# Nanobody recognition of an Ecp2-domain protein

The target was a fungal protein from the leotiomyceta containing an Ecp2 effector domain; the sequence used may be only part of it. The site consisted mostly of loops, with a few residues from neighbouring strands. The binder was a 126-residue nanobody with three recognition loops, CDR1 to CDR3.

Target: MLSNLIKLVSMALIGRAMAAPSPINPVMRVCYETETPNQLCYTAPDNIPQDVLVEDVQFIASYLRSYGAQIRTGRLFNMAAADAPDCGEWLVYAHGTAQAIAKHIDNTVNSSVLFADIATTIDGGVGANETQIAASLLGCGTDGGSLGVLVNTANPTYSGSTYPAGYVTSGILIKIVASGA

Starting nanobody: EVQLVESGGGLVQPGGSLRLSCAASGRTSSIKVMAWFRQAPGQEREFVAGIRWLSGRALYADSVRGRFTNSRDNSKNTLYLQMNSLRAEDTAVYYCAAIESIEGGRGLKAGNFDYWGQGTLVTVSS

The two are predicted to dock like this:
């Protein structure tokens, strides 16, 4: 039943990580504006509202949390600097009107975070209170937005043997934007 | 690659009207936002009006709201800017611009746009 969905997510994550940046055909975009991990909601008139359905955003978070939990120590999402040069954006998951995008915003580090923490960045976490929801990407409502991954530094995976050597938890920005054609 | 070509600029009296066109060609299926910017001598390019391509939502700078109207013709991949009640301060070179990247939610700043037209001059003078 979930095998097709698992294959799709696995292919998307693996394919984008393996296919995006290439030494023989580098894609380098000059970022005219530096992005920060601070919450930015795409509210008019200063930004471009994405018109996403909140339930689609909630679905993405729930899916990514379940996907992350399929590995006992927690599945990691990796963005090495060499694979994601400035302005490089990777599709993480799309559902309905919305998609989650990861952007590597620090070229000096290789970054790795739990999918569970990406999910928390989107929905505030399991059982989130009003403050936690407001600080998450759900706090941007139908406009969509961007936010640096909300890392649970207490999770033992970040100090355990499965965490890649030389990687850090900073440098990944999550965006909720309209799914597109 | 996307190519943008503006037309319709010219000389007009204050209070008059003018309609700009921007024809898009090439890989236009990737466009997320199309917009008009303008630049007066010695000034930075400033956002004028834009349209979210998928939803059709129009966005306007405060200085033109109520006077300028964006519209599009999907069959011709053409963006239009109807400029009414023109004022001397609307004098500028008007540029068509497009965002192709997933970053399309970020601010309406010139630096966030991937493709640019050559510009068309609008002069409002009595």
């Amino acid at each position: 039943m979930l095998s097709n969905l698992i294959k799709l997510v696995s292919m998307a994550l693996i394919g984008r990580a393996m296919a995006a940046p290439s030494p023989i055909n580098p894609v380098m975009r000059v970022c005219y504006e530096t992005e920060t991990p601070n919450q930015l909601c795409y509210t008019a008139p200063d930004n471009i509202p994405q018109d996403v359905l909140v339930e689609d955003v909630q679905f993405i978070a729930s899916y990514l949390r379940s996907y992350g939990a399929q590995i006992r120590t927690g599945r990691l999402f990796n963005m090495a600097a060499a694979d994601a040069p400035d302005c490089g954006e990777w599709l993480v998951y799309a559902h309905g009107t919305a998609q989650a995008i990861a952007k590597h915003i620090d070229n000096t580090v290789n970054s790795s975070v739990l999918f569970a923490d990406i999910a928390t960045t989107i929905d505030g976490g399991v059982g989130a209170n009003e403050t936690q929801i407001a600080a998450s990407l759900l706090g941007c409502g139908t406009d969509g937005g961007s936010l640096g991954v909300l890392v649970n530094t207490a999770n033992p995976t970040y100090s355990g043997s499965t965490y890649p050597a030389g990687y850090v938890t900073s440098g990944i920005l999550i965006k909720i934007v309209a799914s597109g054609a | 690659e996307v190519q943008l070509v503006e037309s319709g600029g010219g000389l007009v009296q204050p209070g008059g009207s003018l309609r700009l066109s921007c024809a898009a060609s090439g890989r236009t299926s990737s466009i997320k936002v199309m917009a008009w910017f303008r630049q007066a001598p010695g000034q930075e390019r400033e956002f004028v009006a834009g349209i979210r391509w998928l939803s059709g939502r129009a966005l306007y700078a405060d200085s033109v709201r109520g006077r300028f109207t964006n519209s599009r013709d999907n069959s011709k991949n053409t963006l239009y800017l109807q400029m009414n009640s023109l004022r001397a301060e609307d004098t500028a070179v008007y540029y068509c611009a497009a965002i192709e990247s997933i970053e399309g939610g970020r601010g309406l700043k010139a630096g966030n746009f991937d493709y640019w037209g050559q510009g068309t001059l609008v002069t409002v003078s009595s």

All structures and binding outcomes were computational predictions, and none was measured in an assay. Residues are numbered sequentially along each chain, without an antibody numbering scheme.

Initially, the binder's CDR2 lay against target A44, P49 and D51. In CDR3, L108 rested on target I48, K109 paired with target E33, and E103 sat near target E89.

## Design 1: R106M

After R106M in CDR3, the binder was predicted to bind more loosely than the starting design. The arginine had only grazed target N47 and I48, yet with methionine no reliable binding pose emerged. Such faint contacts did not explain the loss, and the mutation was dropped.

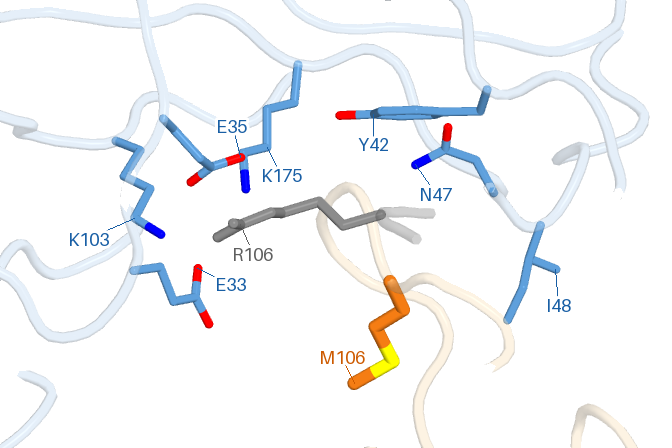
R106M near target Y42, N47 and I48, with the old side chain in gray, the new one in orange and target residues in blue. Here and below, any dashes link polar atoms that lie close in one sampled model; the text counts only contacts that most of the models share.

## Design 2: R57K

With R57K in CDR2, the predicted binding outlook was strongly negative. R57 had lain against target P49 and D51, forming a salt bridge with the aspartate. Lysine preserved the charge but gave no dependable pose, suggesting that arginine's broad, flat guanidinium group also mattered. R57 stayed.

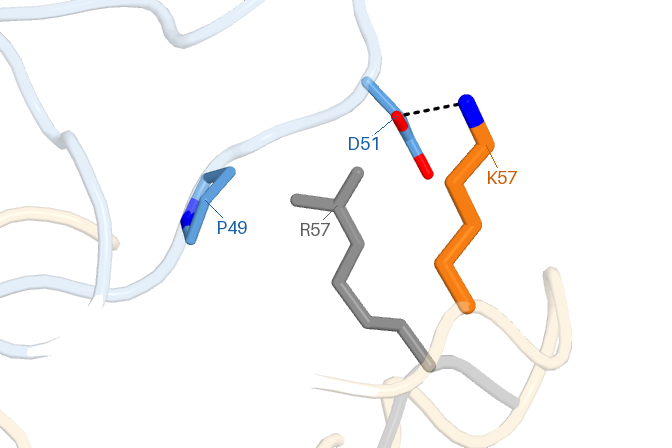
R57K with target P49 and D51.

## Design 3: G105T and D114G

G105T and D114G, both in CDR3, were a predicted setback. G105 had brushed target Y42 and N47, while D114 had no lasting contact. The variant could not be placed confidently. Moving a glycine may have changed the loop's shape, but neither mutation could be blamed individually, and both were discarded.

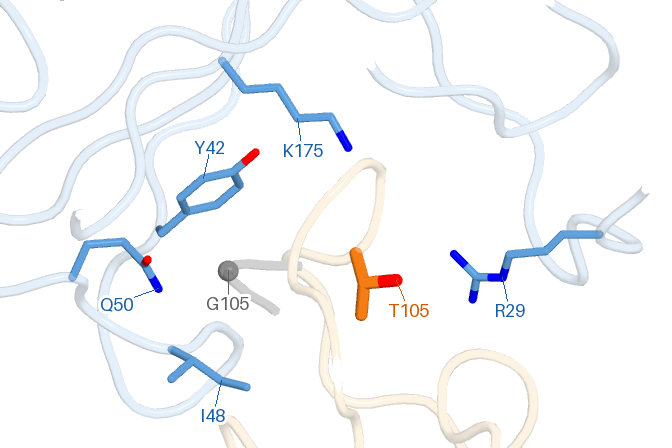
G105T near target Y42, I48 and Q50, with the variant laid onto the earlier pose.

## Design 4: E103R and G107R

Predicted binding went up with E103R and G107R in CDR3. E103 had faced a like charge in target E89, whereas R103 formed a salt bridge with it and packed against both E89 and target A181. R107, like the glycine, only skimmed target D46 and N47. The pose shifted, bringing binder I102 onto A181 and L108 onto N47.

Turning repulsion into attraction was a plausible cause, although the mutations were not tested separately. This became the best design so far.

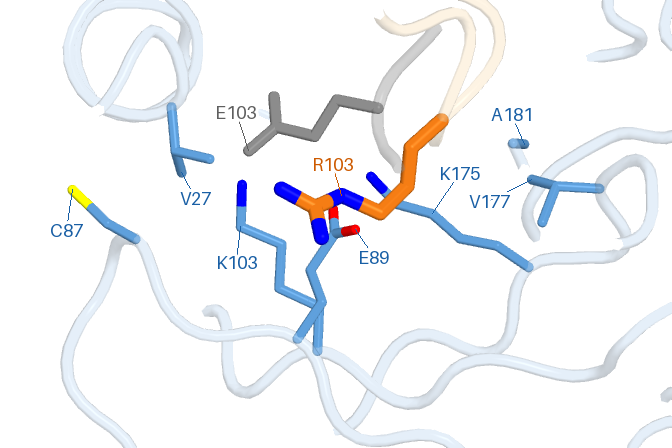
E103R with target E89, V177 and A181.

## Design 5: D114Q

After D114Q in CDR3, the binder was expected to bind less tightly than the best design so far. Neither residue touched the target consistently, so contacts offered no explanation. The aspartate, which may have supported the loop's conformation, was retained.

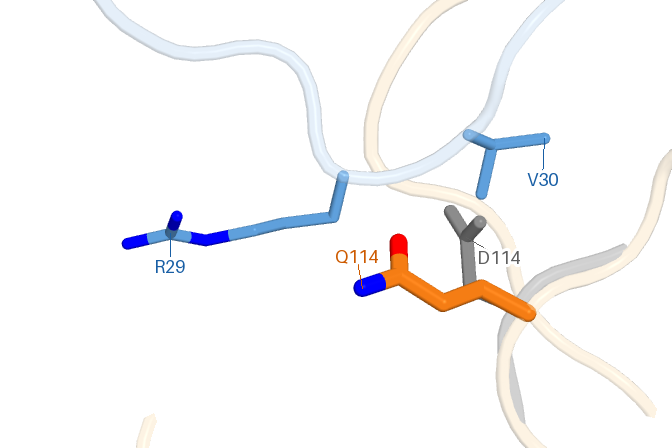
D114Q near target R29 and V30, with the old binder laid onto the new pose.

## Design 6: R103K and R107Y

For R103K with R107Y in CDR3, the computed binding outlook was sharply negative. R103 had paired with target E89, and R107 had lightly touched target D46 and N47. No credible pose remained. Lysine may have been a poor substitute in the salt bridge, but the tyrosine could equally have been responsible. Both arginines stayed.

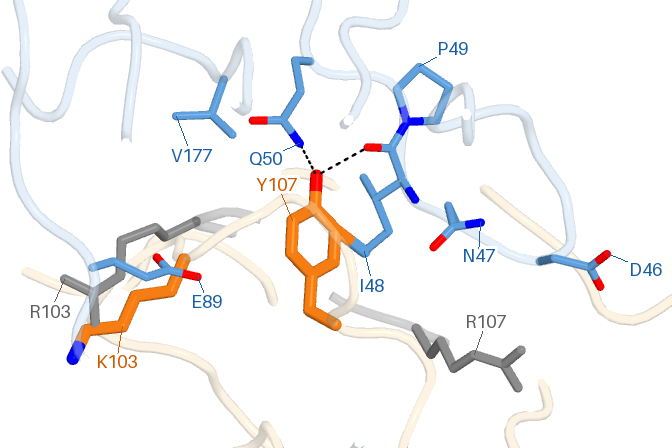
R107Y and R103K with target D46, N47 and E89.

## Design 7: K32L and F113W

K32L in CDR1 and F113W in CDR3 were predicted to be a major setback. K32 had just reached target G180, and F113 had no stable contact, yet the pose became uncertain. The interface did not account for this; lost charge or extra bulk may have disturbed the binder's own loops. Neither mutation was kept.

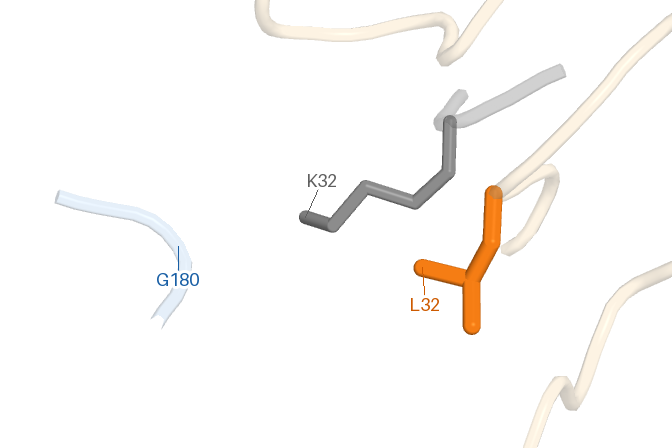
K32L beside target G180.

## Design 8: L59E

Modelled binding fell steeply with L59E in CDR2. The leucine had packed against the ring of target P49, and glutamate left no trustworthy pose. A charged group is costly to strip of water and probably suited this nonpolar patch poorly. L59 was retained.

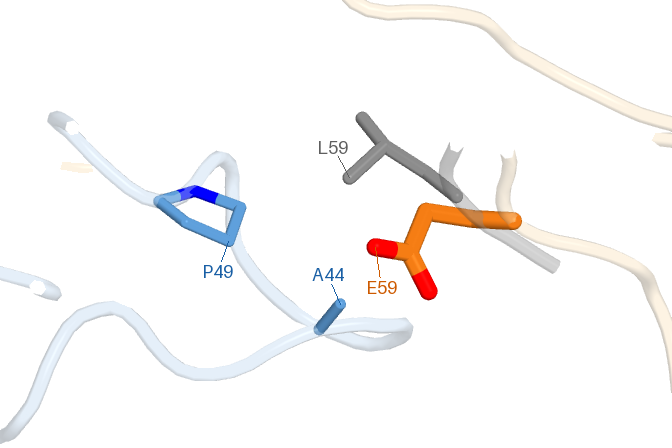
L59E with target A44 and P49.

## Design 9: R107N

After R107N in CDR3, the binder was predicted to bind far more loosely, and its pose was unresolved. The arginine's glancing contacts with target D46 and N47 did not explain so large an effect, though its positive charge may have helped near the aspartate. R107 stayed, and might have contributed to the gain in Design 4.

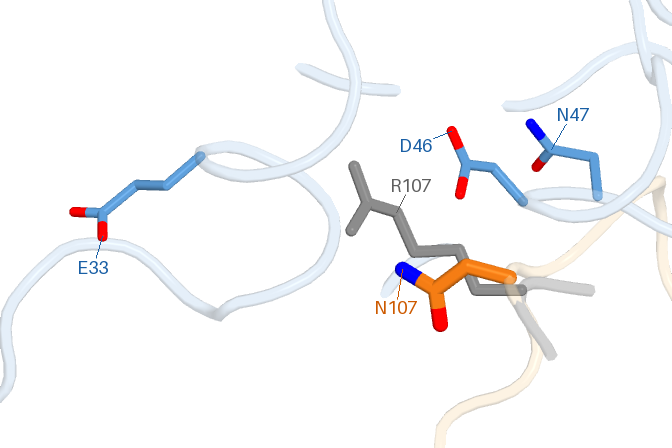
R107N with target E33, D46 and N47.

## Design 10: R106M

With R106M, now made alongside R103 and R107 in CDR3, the predicted binding outlook was positive. Where arginine had grazed target N47 and I48, methionine packed on I48 and formed a backbone-to-backbone hydrogen bond with it. Its flexible, nonpolar side chain was a natural partner for isoleucine. The pose shifted, and binder I102 and R103 left target A181.

This became the best design so far. The same mutation had fared worse in Design 1, so its value evidently depended on the surrounding loop.

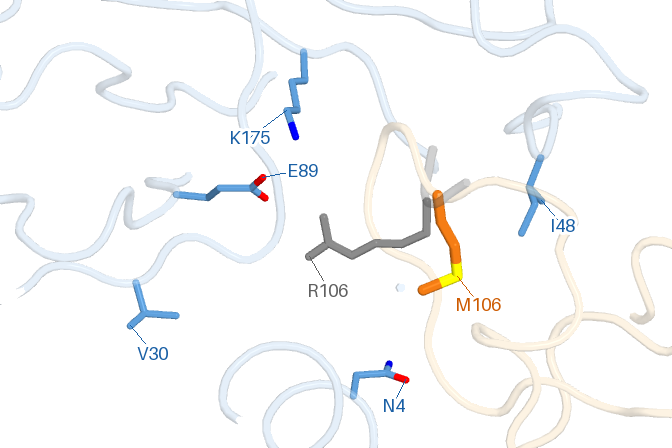
R106M with target V30, I48 and K175.

## Design 11: G111E

G111E in CDR3 was likely a wash for predicted binding. Neither glycine nor glutamate made a persistent target contact, consistent with a tolerant position outside the interface. The mutation was not carried forward.

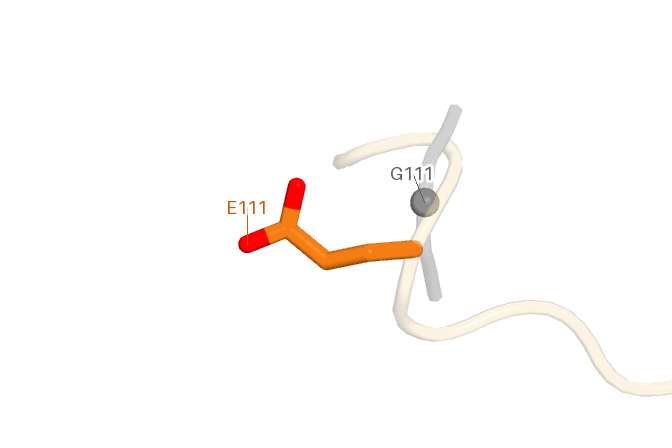
G111E, with no target residue close enough to be drawn.

## Design 12: R52N and G105Y

Computed binding dropped sharply with R52N in CDR2 and G105Y in CDR3. R52 had hydrogen-bonded to the backbone of target P49 and paired with target D51, while the backbone of G105 had bonded to target N47. No convincing pose survived. Asparagine lacked arginine's reach and charge, and tyrosine may have crowded the loop; either could have sufficed. Both were rejected.

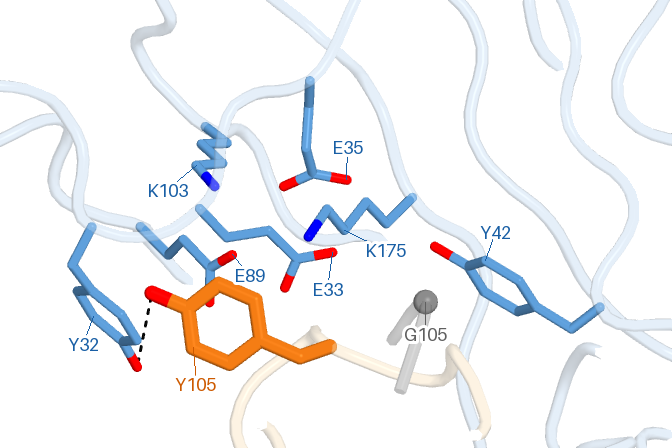
G105Y near target E35, Y42 and K175.

## Design 13: R103W and G104F

After R103W and G104F in CDR3, the binder was expected to bind much more weakly. By this stage R103 rested on target Y32 rather than E89, and the backbone of G104 hydrogen-bonded to target K175. The variant had no well-defined pose, perhaps because adjacent aromatic side chains were too bulky here. Neither was kept.

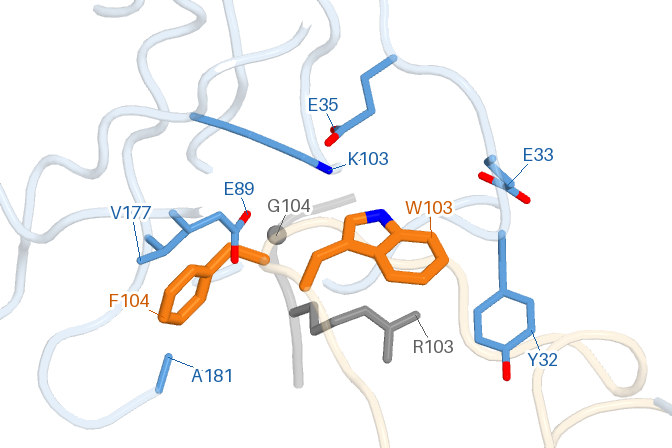
G104F and R103W near target Y32, E89 and V177.

## Design 14: L54R and S55T

For L54R with S55T in CDR2, the modelled binding outlook was positive. L54 had made no steady contact, but arginine reached the backbone of target Q50 and D51 and hydrogen-bonded there. T55 preserved the serine's hydrogen bond and packing with D51. The new bonds pointed to R54 as the likelier contributor, though no variant isolated it. The pair entered the best design so far.

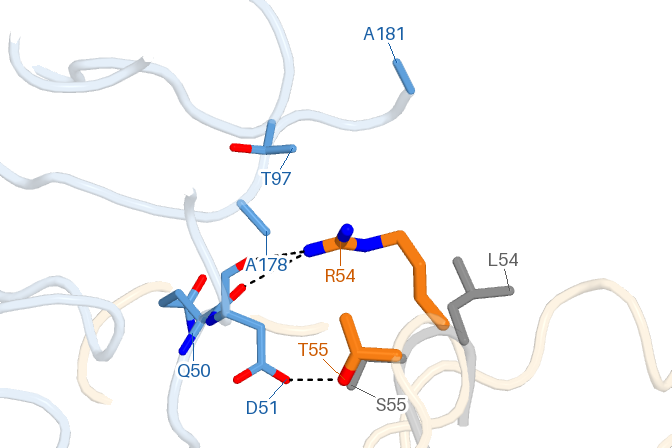
L54R and S55T with target Q50 and D51.

## Design 15: G104D and G105A

G104D and G105A in CDR3 were a severe predicted setback. The glycines had used their backbones to bond with target K175 and N47, respectively, and replacing them left no reliable pose. Glycine permits close approach and unusual backbone angles, which this stretch may have required. Both glycines were retained.

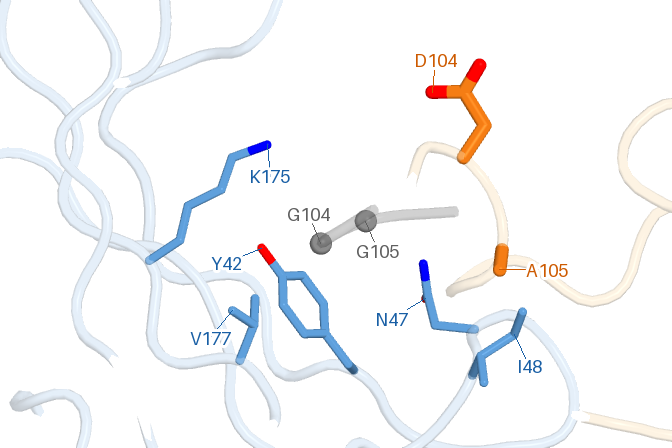
G104D and G105A near target N47, I48 and K175, with the variant laid onto the earlier pose.

## Design 16: R54K and L59R

Predicted binding went down steeply with R54K and L59R in CDR2, and the binder could no longer be placed with confidence. R54 had bonded to the backbone of target Q50 and D51, while L59 had covered target A44 and P49. Lysine may have reproduced those bonds poorly, and arginine, like glutamate in Design 8, put charge on a nonpolar patch. Their effects could not be separated, and both were discarded.

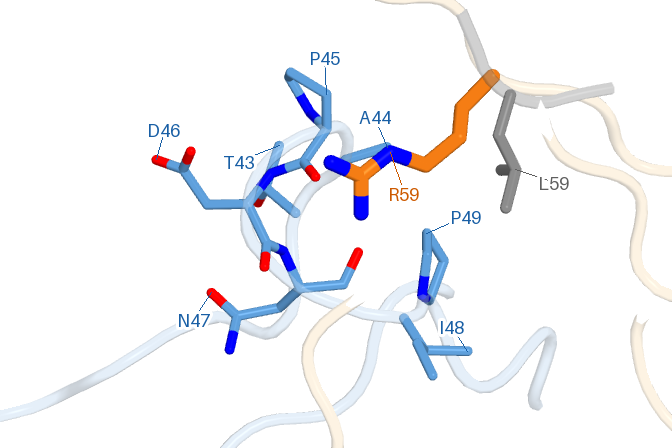
L59R near target A44, P45 and P49, with the variant laid onto the earlier pose.

## What the target asked of a binder

Design 14 was the best overall, carrying L54R, S55T, E103R, R106M and G107R. Its predicted binding was far better than the start's, although its modelled interface was only moderately certain.

Final nanobody: EVQLVESGGGLVQPGGSLRLSCAASGRTSSIKVMAWFRQAPGQEREFVAGIRWRTGRALYADSVRGRFTNSRDNSKNTLYLQMNSLRAEDTAVYYCAAIESIRGGMRLKAGNFDYWGQGTLVTVSS

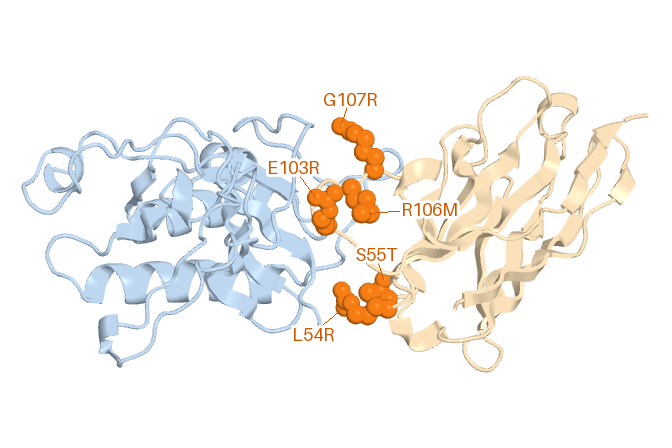
The final complex, with the target in pale blue, the binder in pale orange and side chains differing from the start as orange spheres.

The predictions favored a binder that gripped the target loop from A44 to D51 in three ways. The first was polar recognition by CDR2: R57 formed salt bridges with target D51 and D143, T55 hydrogen-bonded to D51, and R52 and R54 bonded to the backbone from P49 to D51.

The second was nonpolar packing. Binder L59 covered target A44 and P49, framework F47 met target P45, and binder I102, M106 and L108 gathered around target I48.

The third was backbone hydrogen bonding by CDR3, from G104, G105, M106 and L108 to target K175, N47, I48 and D46, respectively. Every variant replacing either glycine fared worse, though each carried a second mutation.

The predictions also favored arginine at binder positions 103 and 107, the setting in which M106 helped. They argued against lysine at 57, charge at 59, and replacing R107 or D114 merely because these made little contact with the target.